# Reshaping a nanobody against a bacterial KTSC domain-containing protein

Target, a bacterial KTSC domain-containing protein: MERYKNTGGNSGISFFETGTDYILVKFSDTARPYKYSYQKAGCCHVEKMKALARKGSGLNTYINQYVKDLYD

Starting nanobody: QVQLAETGGGLVQPGGARTLSCAASESLSIKVIMGWYRQAPGKPRELVAEILKDTGTSYGDSLKGRFTISRDNAANTVNLQMNNLAPEDTALYYCNALEVETSGYKTYWGQGTQVTVSS

Co-folded model of the target and the binder:
């Protein structure tokens, strides 16, 4: 896990971890991680989420708009 | 299984300060996310503060100006310094540890410690 920078000021996500075919997201309001995998969410979504996570902004909005229920 | 024990709760005057401490029954990896959640009567449980390692912190939106989380890896403890307490801070405060693995996760909760801010 590494810290999500949250440069946009929305504190909905605190930490994330990337793997080859997934991203783990720790939302600040829950005590569990959510895994978004190639198998469930598709590689295009997962790779976009990795880019947003490394950028430190837009990840929570993207999840809510495109992948809200597509976690493992 | 890891057990978490909270201490430091009790009755406090408005404007007062208090430090909560959470001790783990065994050594936890610095990769574990530790934190504090609280639940006031009639409300859902909410994040107060969480820490990854000893420097990666995150706070509930309305709380970070008054509350500070710190972690003592040598003592297997996580501490919550609460300042300028108000009646709306009255709640049951829970320690939490979240261990994340490649294939899953484990979550540990303490029994909670009551903090009551008198009006």
């Amino acid at each position: 896990m590494e810290r999500y920078k949250n440069t946009g000021g929305n504190s909905g996500i605190s930490f994330f971890e990337t793997g080859t075919d997934y991203i783990l997201v720790k939302f600040s309001d829950t005590a569990r991680p959510y895994k978004y995998s190639y198998q469930k969410a598709g590689c295009c979504h997962v790779e976009k989420m990795k880019a947003l996570a490394r950028k430190g902004s837009g990840l929570n909005t993207y999840i809510n708009q495109y992948v809200k229920d597509l976690y493992d | 299984q890891v057990q978490l024990a909270e201490t430091g709760g009790g009755l406090v005057q408005p404007g007062g300060a208090r430090t909560l401490s959470c001790a783990a029954s065994e050594s936890l990896s610095i990769k574990v996310i530790m934190g504090w959640y609280r639940q006031a009567p009639g409300k859902p449980r909410e994040l107060v503060a969480e820490i990854l390692k000893d420097t990666g912190t995150s706070y509930g939106d309305s709380l970070k100006g008054r509350f500070t989380i710190s972690r003592d890896n040598a003592a297997n403890t996580v501490n919550l310094q609460m300042n300028n307490l108000a009646p709306e801070d009255t709640a049951l405060y829970y320690c939490n540890a979240l261990e994340v693995e490649t294939s899953g996760y484990k979550t540990y909760w303490g029994q909670g410690t009551q903090v009551t801010v008198s009006s």

The site is a set of target strands bordered by loops. Nanobody residues I33, E50 and L52 surround target F15, E50 forms a salt bridge with target K26, and CDR3 and the framework cover the target loop from S28 to P33.

Numbering runs sequentially along each chain, and residues belong to the nanobody unless marked as the target's. All structures and shifts in binding are computed predictions, with no measurement to confirm them. Each step modifies the current lead, the best design up to that point.

## Step 1: T102→G

What does removing this CDR3 side chain do? Computed binding goes up, and the variant becomes the current lead. T102 only grazes target K35, whereas the G102 backbone hydrogen-bonds to target Y22. Neighboring S103 now packs against both and hydrogen-bonds to the lysine. Glycine's flexibility may let the loop settle closer.

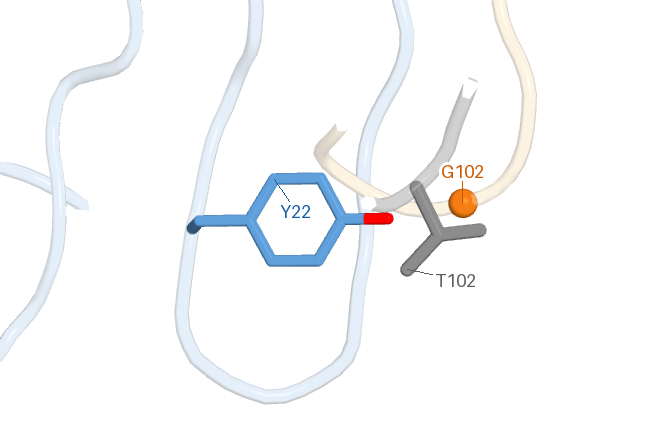
T102→G beside target Y22, with the old side chain gray, the new residue orange and the target blue. Only one of the repeated predictions is pictured each time, with dashes for its possible hydrogen bonds; the description keeps to bonds found in a majority of the models.

## Step 2: T55→G

How does glycine fare in CDR2? It is predicted to bind more weakly and is dropped. T55 hardly reaches target R3, and G55 has no lasting contact. K31 gains a salt bridge to target E17, but G102 loses its bond to target Y22, so the cost may be indirect.

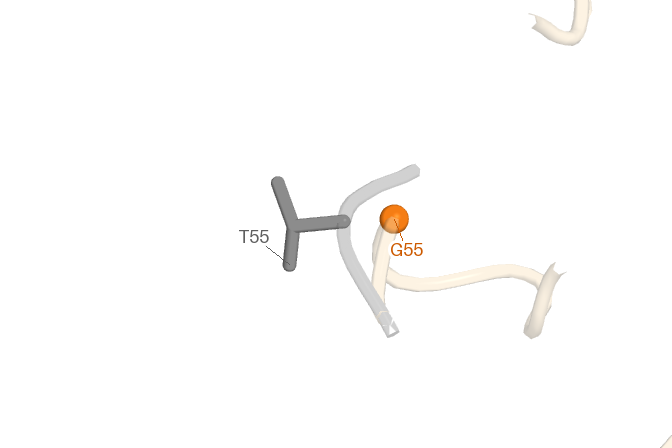
T55→G, with the old binder laid onto the new pose and no target residue near enough to draw.

## Step 3: E50→H, T55→K, Y105→N

What follows from changing CDR2 and CDR3 together? The calculation strongly disfavors the set, and the lead stays. The variant cannot be placed reliably. Previously, E50 bonded to target S14 and K26, and Y105 lay against target R32 and P33. Losing either could matter, but the effects cannot be separated.

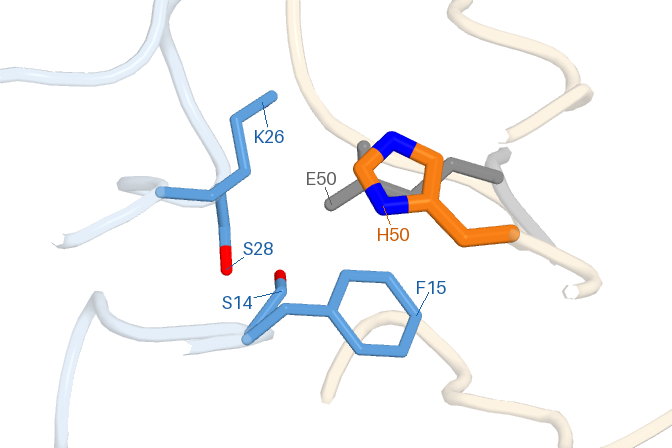
E50→H with target S14, F15, K26 and S28.

## Step 4: S103→V

Does valine suit this CDR3 position? It scores below the current lead, so serine stays. Valine still touches target K35 but gives up serine's hydrogen bond to it and the packing against target Y22. The hydroxyl probably suits this polar edge better than a methyl group does.

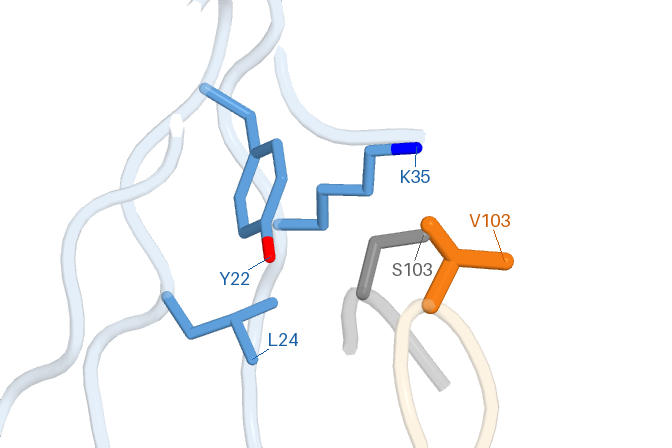
S103→V with target Y22, L24 and K35.

## Step 5: I30→D, L52→S, S58→R, V100→I

What happens when every CDR changes? Computed binding falls sharply, and the set is discarded. No dependable pose emerges to explain why. Serine replaces a leucine that covered target M1, E2 and F15, and arginine adds bulk and charge near target S14, but neither can be singled out.

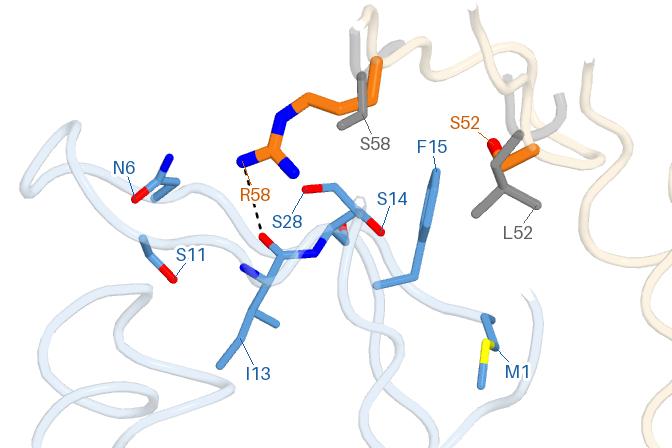
S58→R and L52→S with target M1, S14, F15 and S28.

## Step 6: T107→L

How does leucine do near the end of CDR3? The calculation favors it, and it joins the lead. Threonine only brushes target A31, while leucine packs against it. A longer nonpolar side chain plausibly covers the alanine's methyl group better.

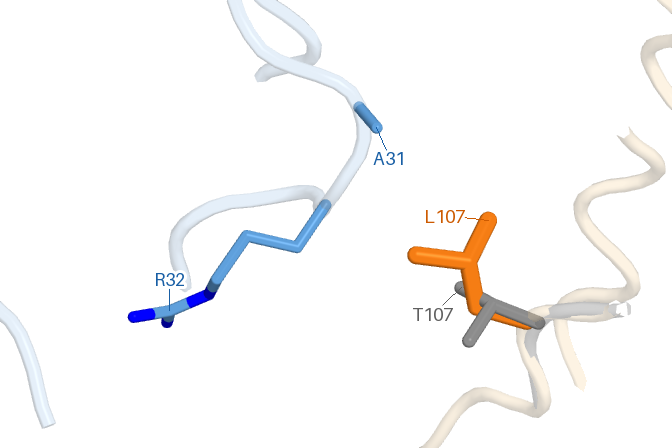
T107→L with target A31 and R32.

## Step 7: I33→L, S58→Y, V100→I

What comes of a new aromatic ring and two conservative replacements? The variant is predicted to bind more tightly, and all three carry forward. S58 scarcely met target S14 and S28. Y58 rests on both and hydrogen-bonds to target N10, as framework D61 now does too. L33 adds contact with target K26, and I100 with target L24. Each may contribute by filling space at the interface.

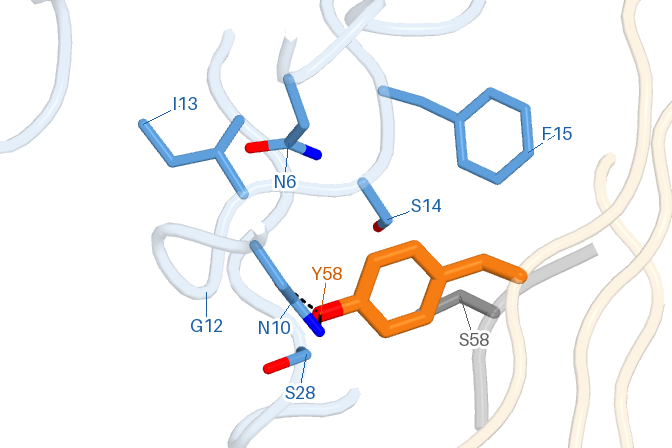
S58→Y with target N10, S14, F15 and S28.

## Step 8: L52→N, Y58→A, L107→Q

Can two amides and an alanine stand in here? Computed binding goes down, leaving the lead unchanged. N52 and Q107 hydrogen-bond to the backbone of target M1 and A31 respectively, but A58 loses the tyrosine's packing, and the bonds to target N10 disappear. The new polar contacts apparently do not compensate.

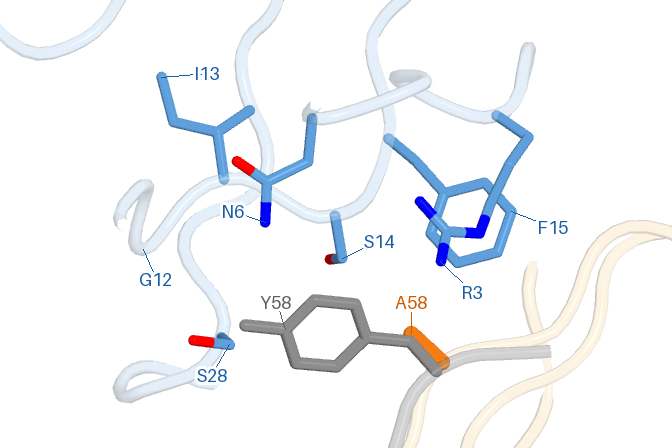
Y58→A with target R3, S14, F15 and S28.

## Step 9: L52→S, Y58→R, E101→S

What about arginine at 58, flanked by two serine replacements? This variant scores far below the current lead and is set aside. R58 bonds to the backbone of target S11 but abandons target N10 and S28, while S52 loses target M1. Position 101 has no steady contact either way, making the CDR2 changes the likelier causes.

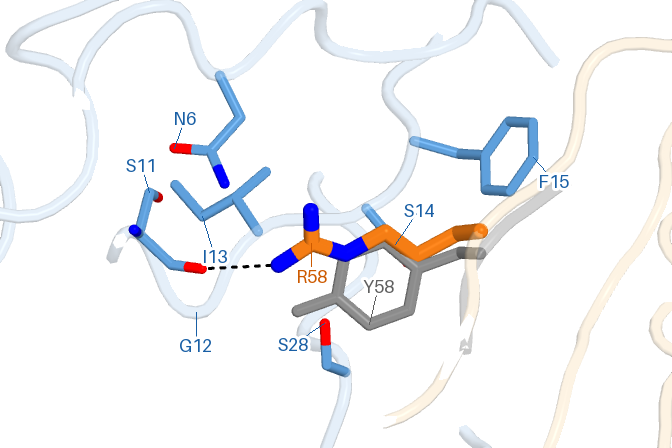
Y58→R with target S11, S14, F15 and S28.

## Step 10: L52→I, G104→N, Y105→F

How do these mostly conservative replacements compare? Computed binding is about level, and the lead is retained. I52 keeps contact with target M1 and F15, and F105 with target R32 and P33, suggesting that the ring at 105 matters more than its hydroxyl. Position 104 loses only a faint touch on target L24.

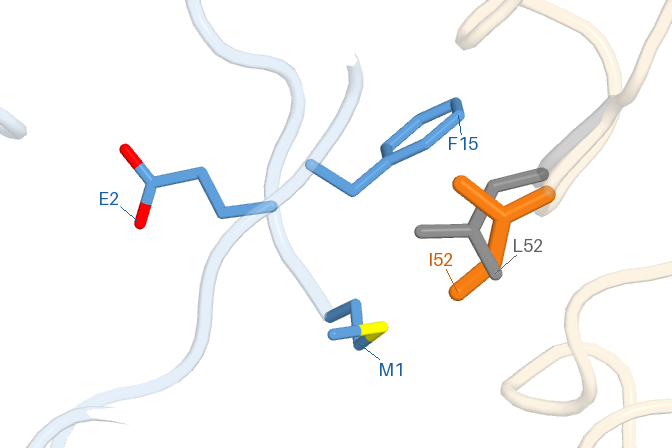
L52→I with target M1, E2 and F15.

## Step 11: I30→D, V32→N, L52→A, T57→S

What does a more polar CDR1 with a trimmer CDR2 bring? It scores above the current lead and takes its place. A52 releases target M1 but stays on target F15, and the S57 backbone hydrogen-bonds to target R3. D30 and N32 make little or no contact, yet K31 between them forms a salt bridge with target E17. CDR1 may be repositioned, though no single replacement can take the credit.

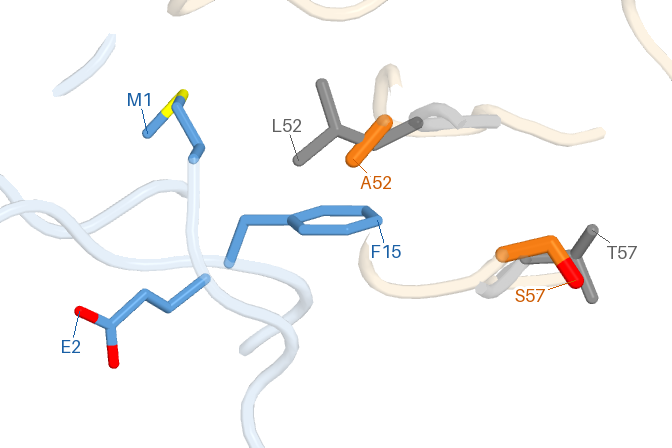
L52→A and T57→S with target M1, E2 and F15.

## Step 12: Y58→L

Can leucine do the tyrosine's job? It is predicted to bind far more weakly, so Y58 stays. Leucine keeps contact with target S14 but loses target N10 and S28, and D61 also lets go of target N10. This isolated change suggests that the site rewards tyrosine's reach and hydrogen bonding beyond simple hydrophobicity.

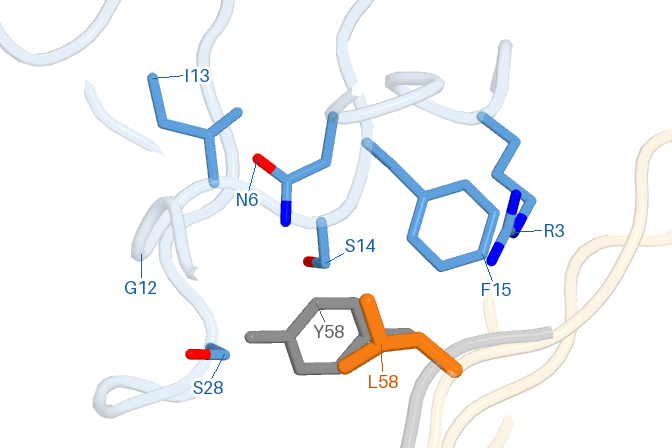
Y58→L with target S14, F15 and S28.

## Step 13: L33→K

How is a positive charge received at this CDR1 position? The calculation heavily disfavors it, and leucine remains. L33 sits against target M1 and F15, while the lysine variant has no trustworthy pose. Burying a charge in that nonpolar patch, near target K26, is probably costly.

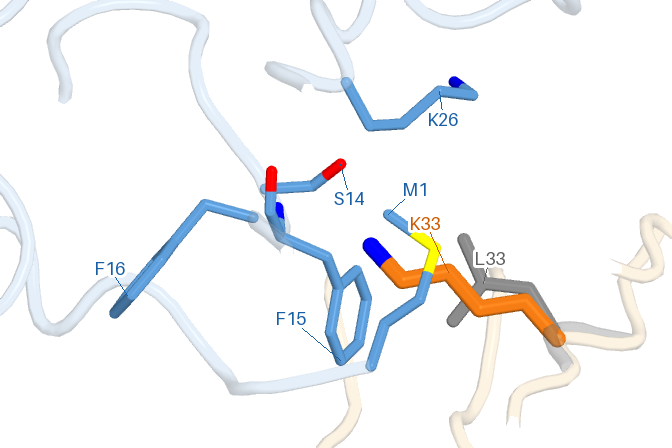
L33→K laid onto the earlier design's pose, with target M1, F15 and K26.

## Step 14: L98→K

And the same replacement in CDR3? Computed binding drops steeply, and the lead holds. L98 rests on target P33, whereas the variant's placement is uncertain. Lysine may both spoil that nonpolar contact and repel nearby target K26 and R32.

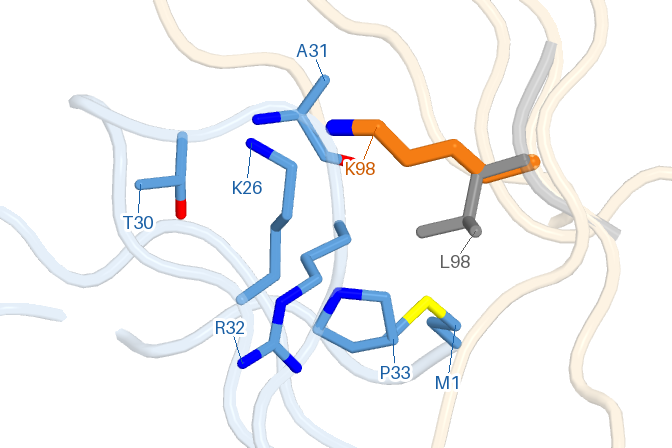
L98→K laid onto the earlier design's pose, with target K26, R32 and P33.

## Step 15: G56→L

What does adding a side chain in CDR2 do? The calculation shows no clear preference, so glycine stays. Leucine turns a glancing contact with target R3 into packing, but T55 loses its hold on target M1 and E2. The gain and loss may cancel.

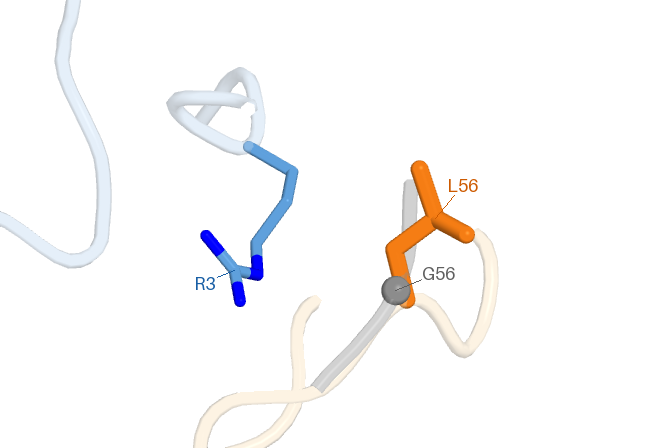
G56→L with target R3.

## Step 16: K31→R

Are lysine and arginine interchangeable here? Arginine is predicted to weaken binding and is not kept. Both form the salt bridge with target E17, so local contacts do not explain the result. Y58 loses its hydrogen bond to target N10, possibly through a shift in pose.

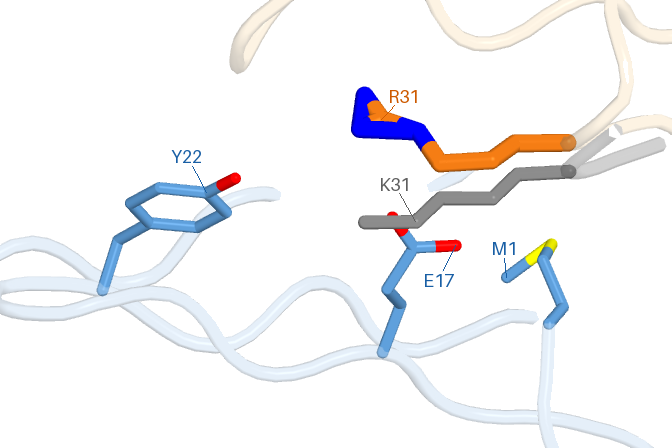
K31→R with target M1, E17 and Y22.

## Step 17: I51→A, S57→D, L98→F

How does a ring at 98 fare alongside two CDR2 changes? The set is disfavored by the calculation and dropped. F98 keeps target P33 and adds target M1, L24 and K26, but G102 and S103 lose their contacts with target Y22. D57 retains the backbone bond to target R3, and position 51 had little contact to lose. Extra central packing may come at the edge's expense.

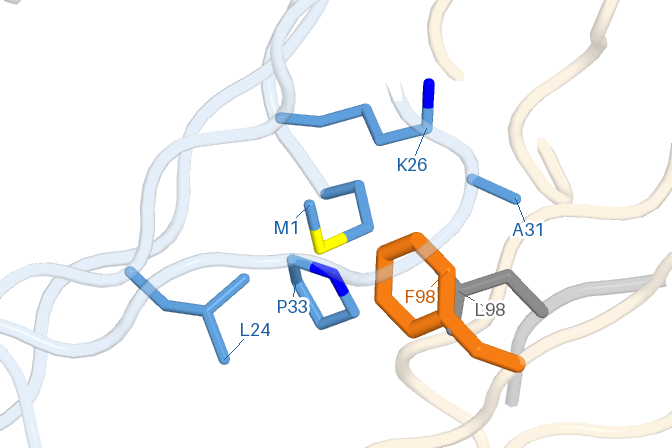
L98→F with target M1, L24, K26 and P33.

## Step 18: G56→L, S57→E, S103→V, L107→W

What if four side chains grow at once? Computed binding goes down markedly, and none is kept. L56 packs against target R3, E57 keeps its backbone bond there, and W107 reaches target R32. However, V103 leaves target Y22, T55 leaves target M1 and E2, and Y58 loses its bond to target N10. S103→V was disfavored alone and probably contributes.

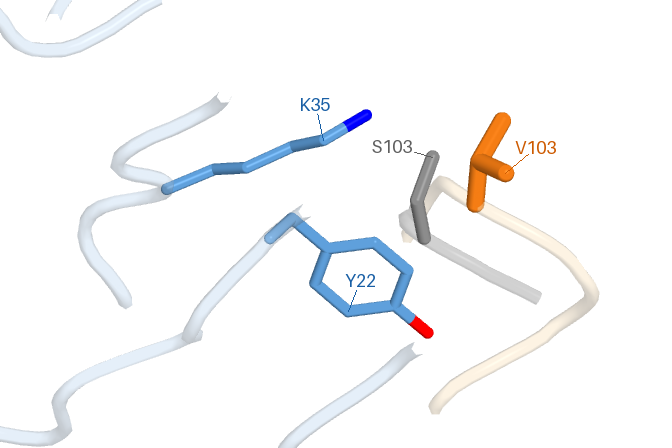
S103→V with target Y22 and K35.

## Step 19: E50→A

What happens without this CDR2 carboxylate? The variant is predicted to bind much more weakly, so glutamate stays. E50 hydrogen-bonds to target S14, pairs with target K26 and lies against target F15. Alanine merely skims the phenylalanine, and Y58 loses its bond to target N10. E50 appears to anchor the interface.

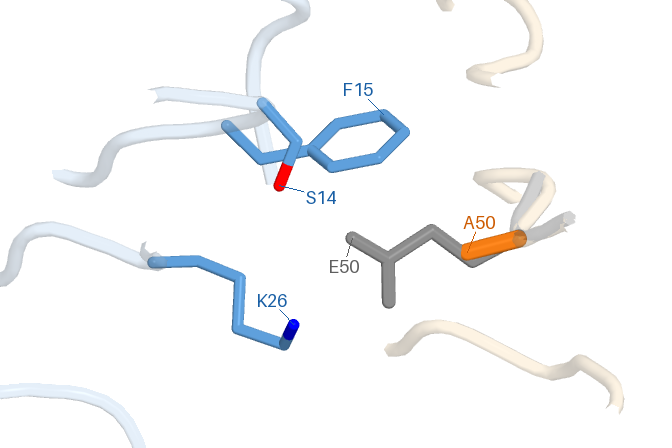
E50→A with target S14, F15 and K26.

## The resulting design

The best design comes from step 11 and is predicted to bind far more tightly than the start, with a confidently modelled interface. It carries I30→D, V32→N, I33→L, L52→A, T57→S, S58→Y, V100→I, T102→G and T107→L.

Final nanobody: QVQLAETGGGLVQPGGARTLSCAASESLSDKNLMGWYRQAPGKPRELVAEIAKDTGSYYGDSLKGRFTISRDNAANTVNLQMNNLAPEDTALYYCNALEIEGSGYKLYWGQGTQVTVSS

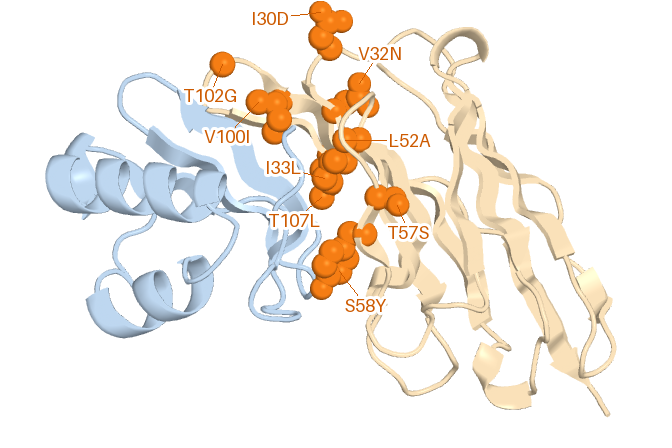
The final complex, with the target pale blue, the binder pale orange and side chains that differ from the start as orange spheres.

## What this target wants from a binder

The predictions favor glutamate at 50, facing target S14 and K26, and tyrosine at 58, reaching target N10. Around these they favor nonpolar side chains: L33 on target M1 and F15, L98 on target P33, and L107 on target A31. At the edge, flexible G102 and small, polar S103 suit target Y22 and K35, and lysine is preferred to arginine at 31, opposite target E17.

Support for I100, a nonpolar residue as small as alanine at 52, and a ring at 105 is less direct, because it comes from combined replacements. Framework Y37, L47, D61 and W109 also contact the target but are untested.

The calculations argue against lysine at 33 or 98, removing the carboxylate at 50, and trading away the tyrosine at 58. Added bulk also deserves caution, since variants that gain packing while giving up existing hydrogen bonds often score no better, or worse.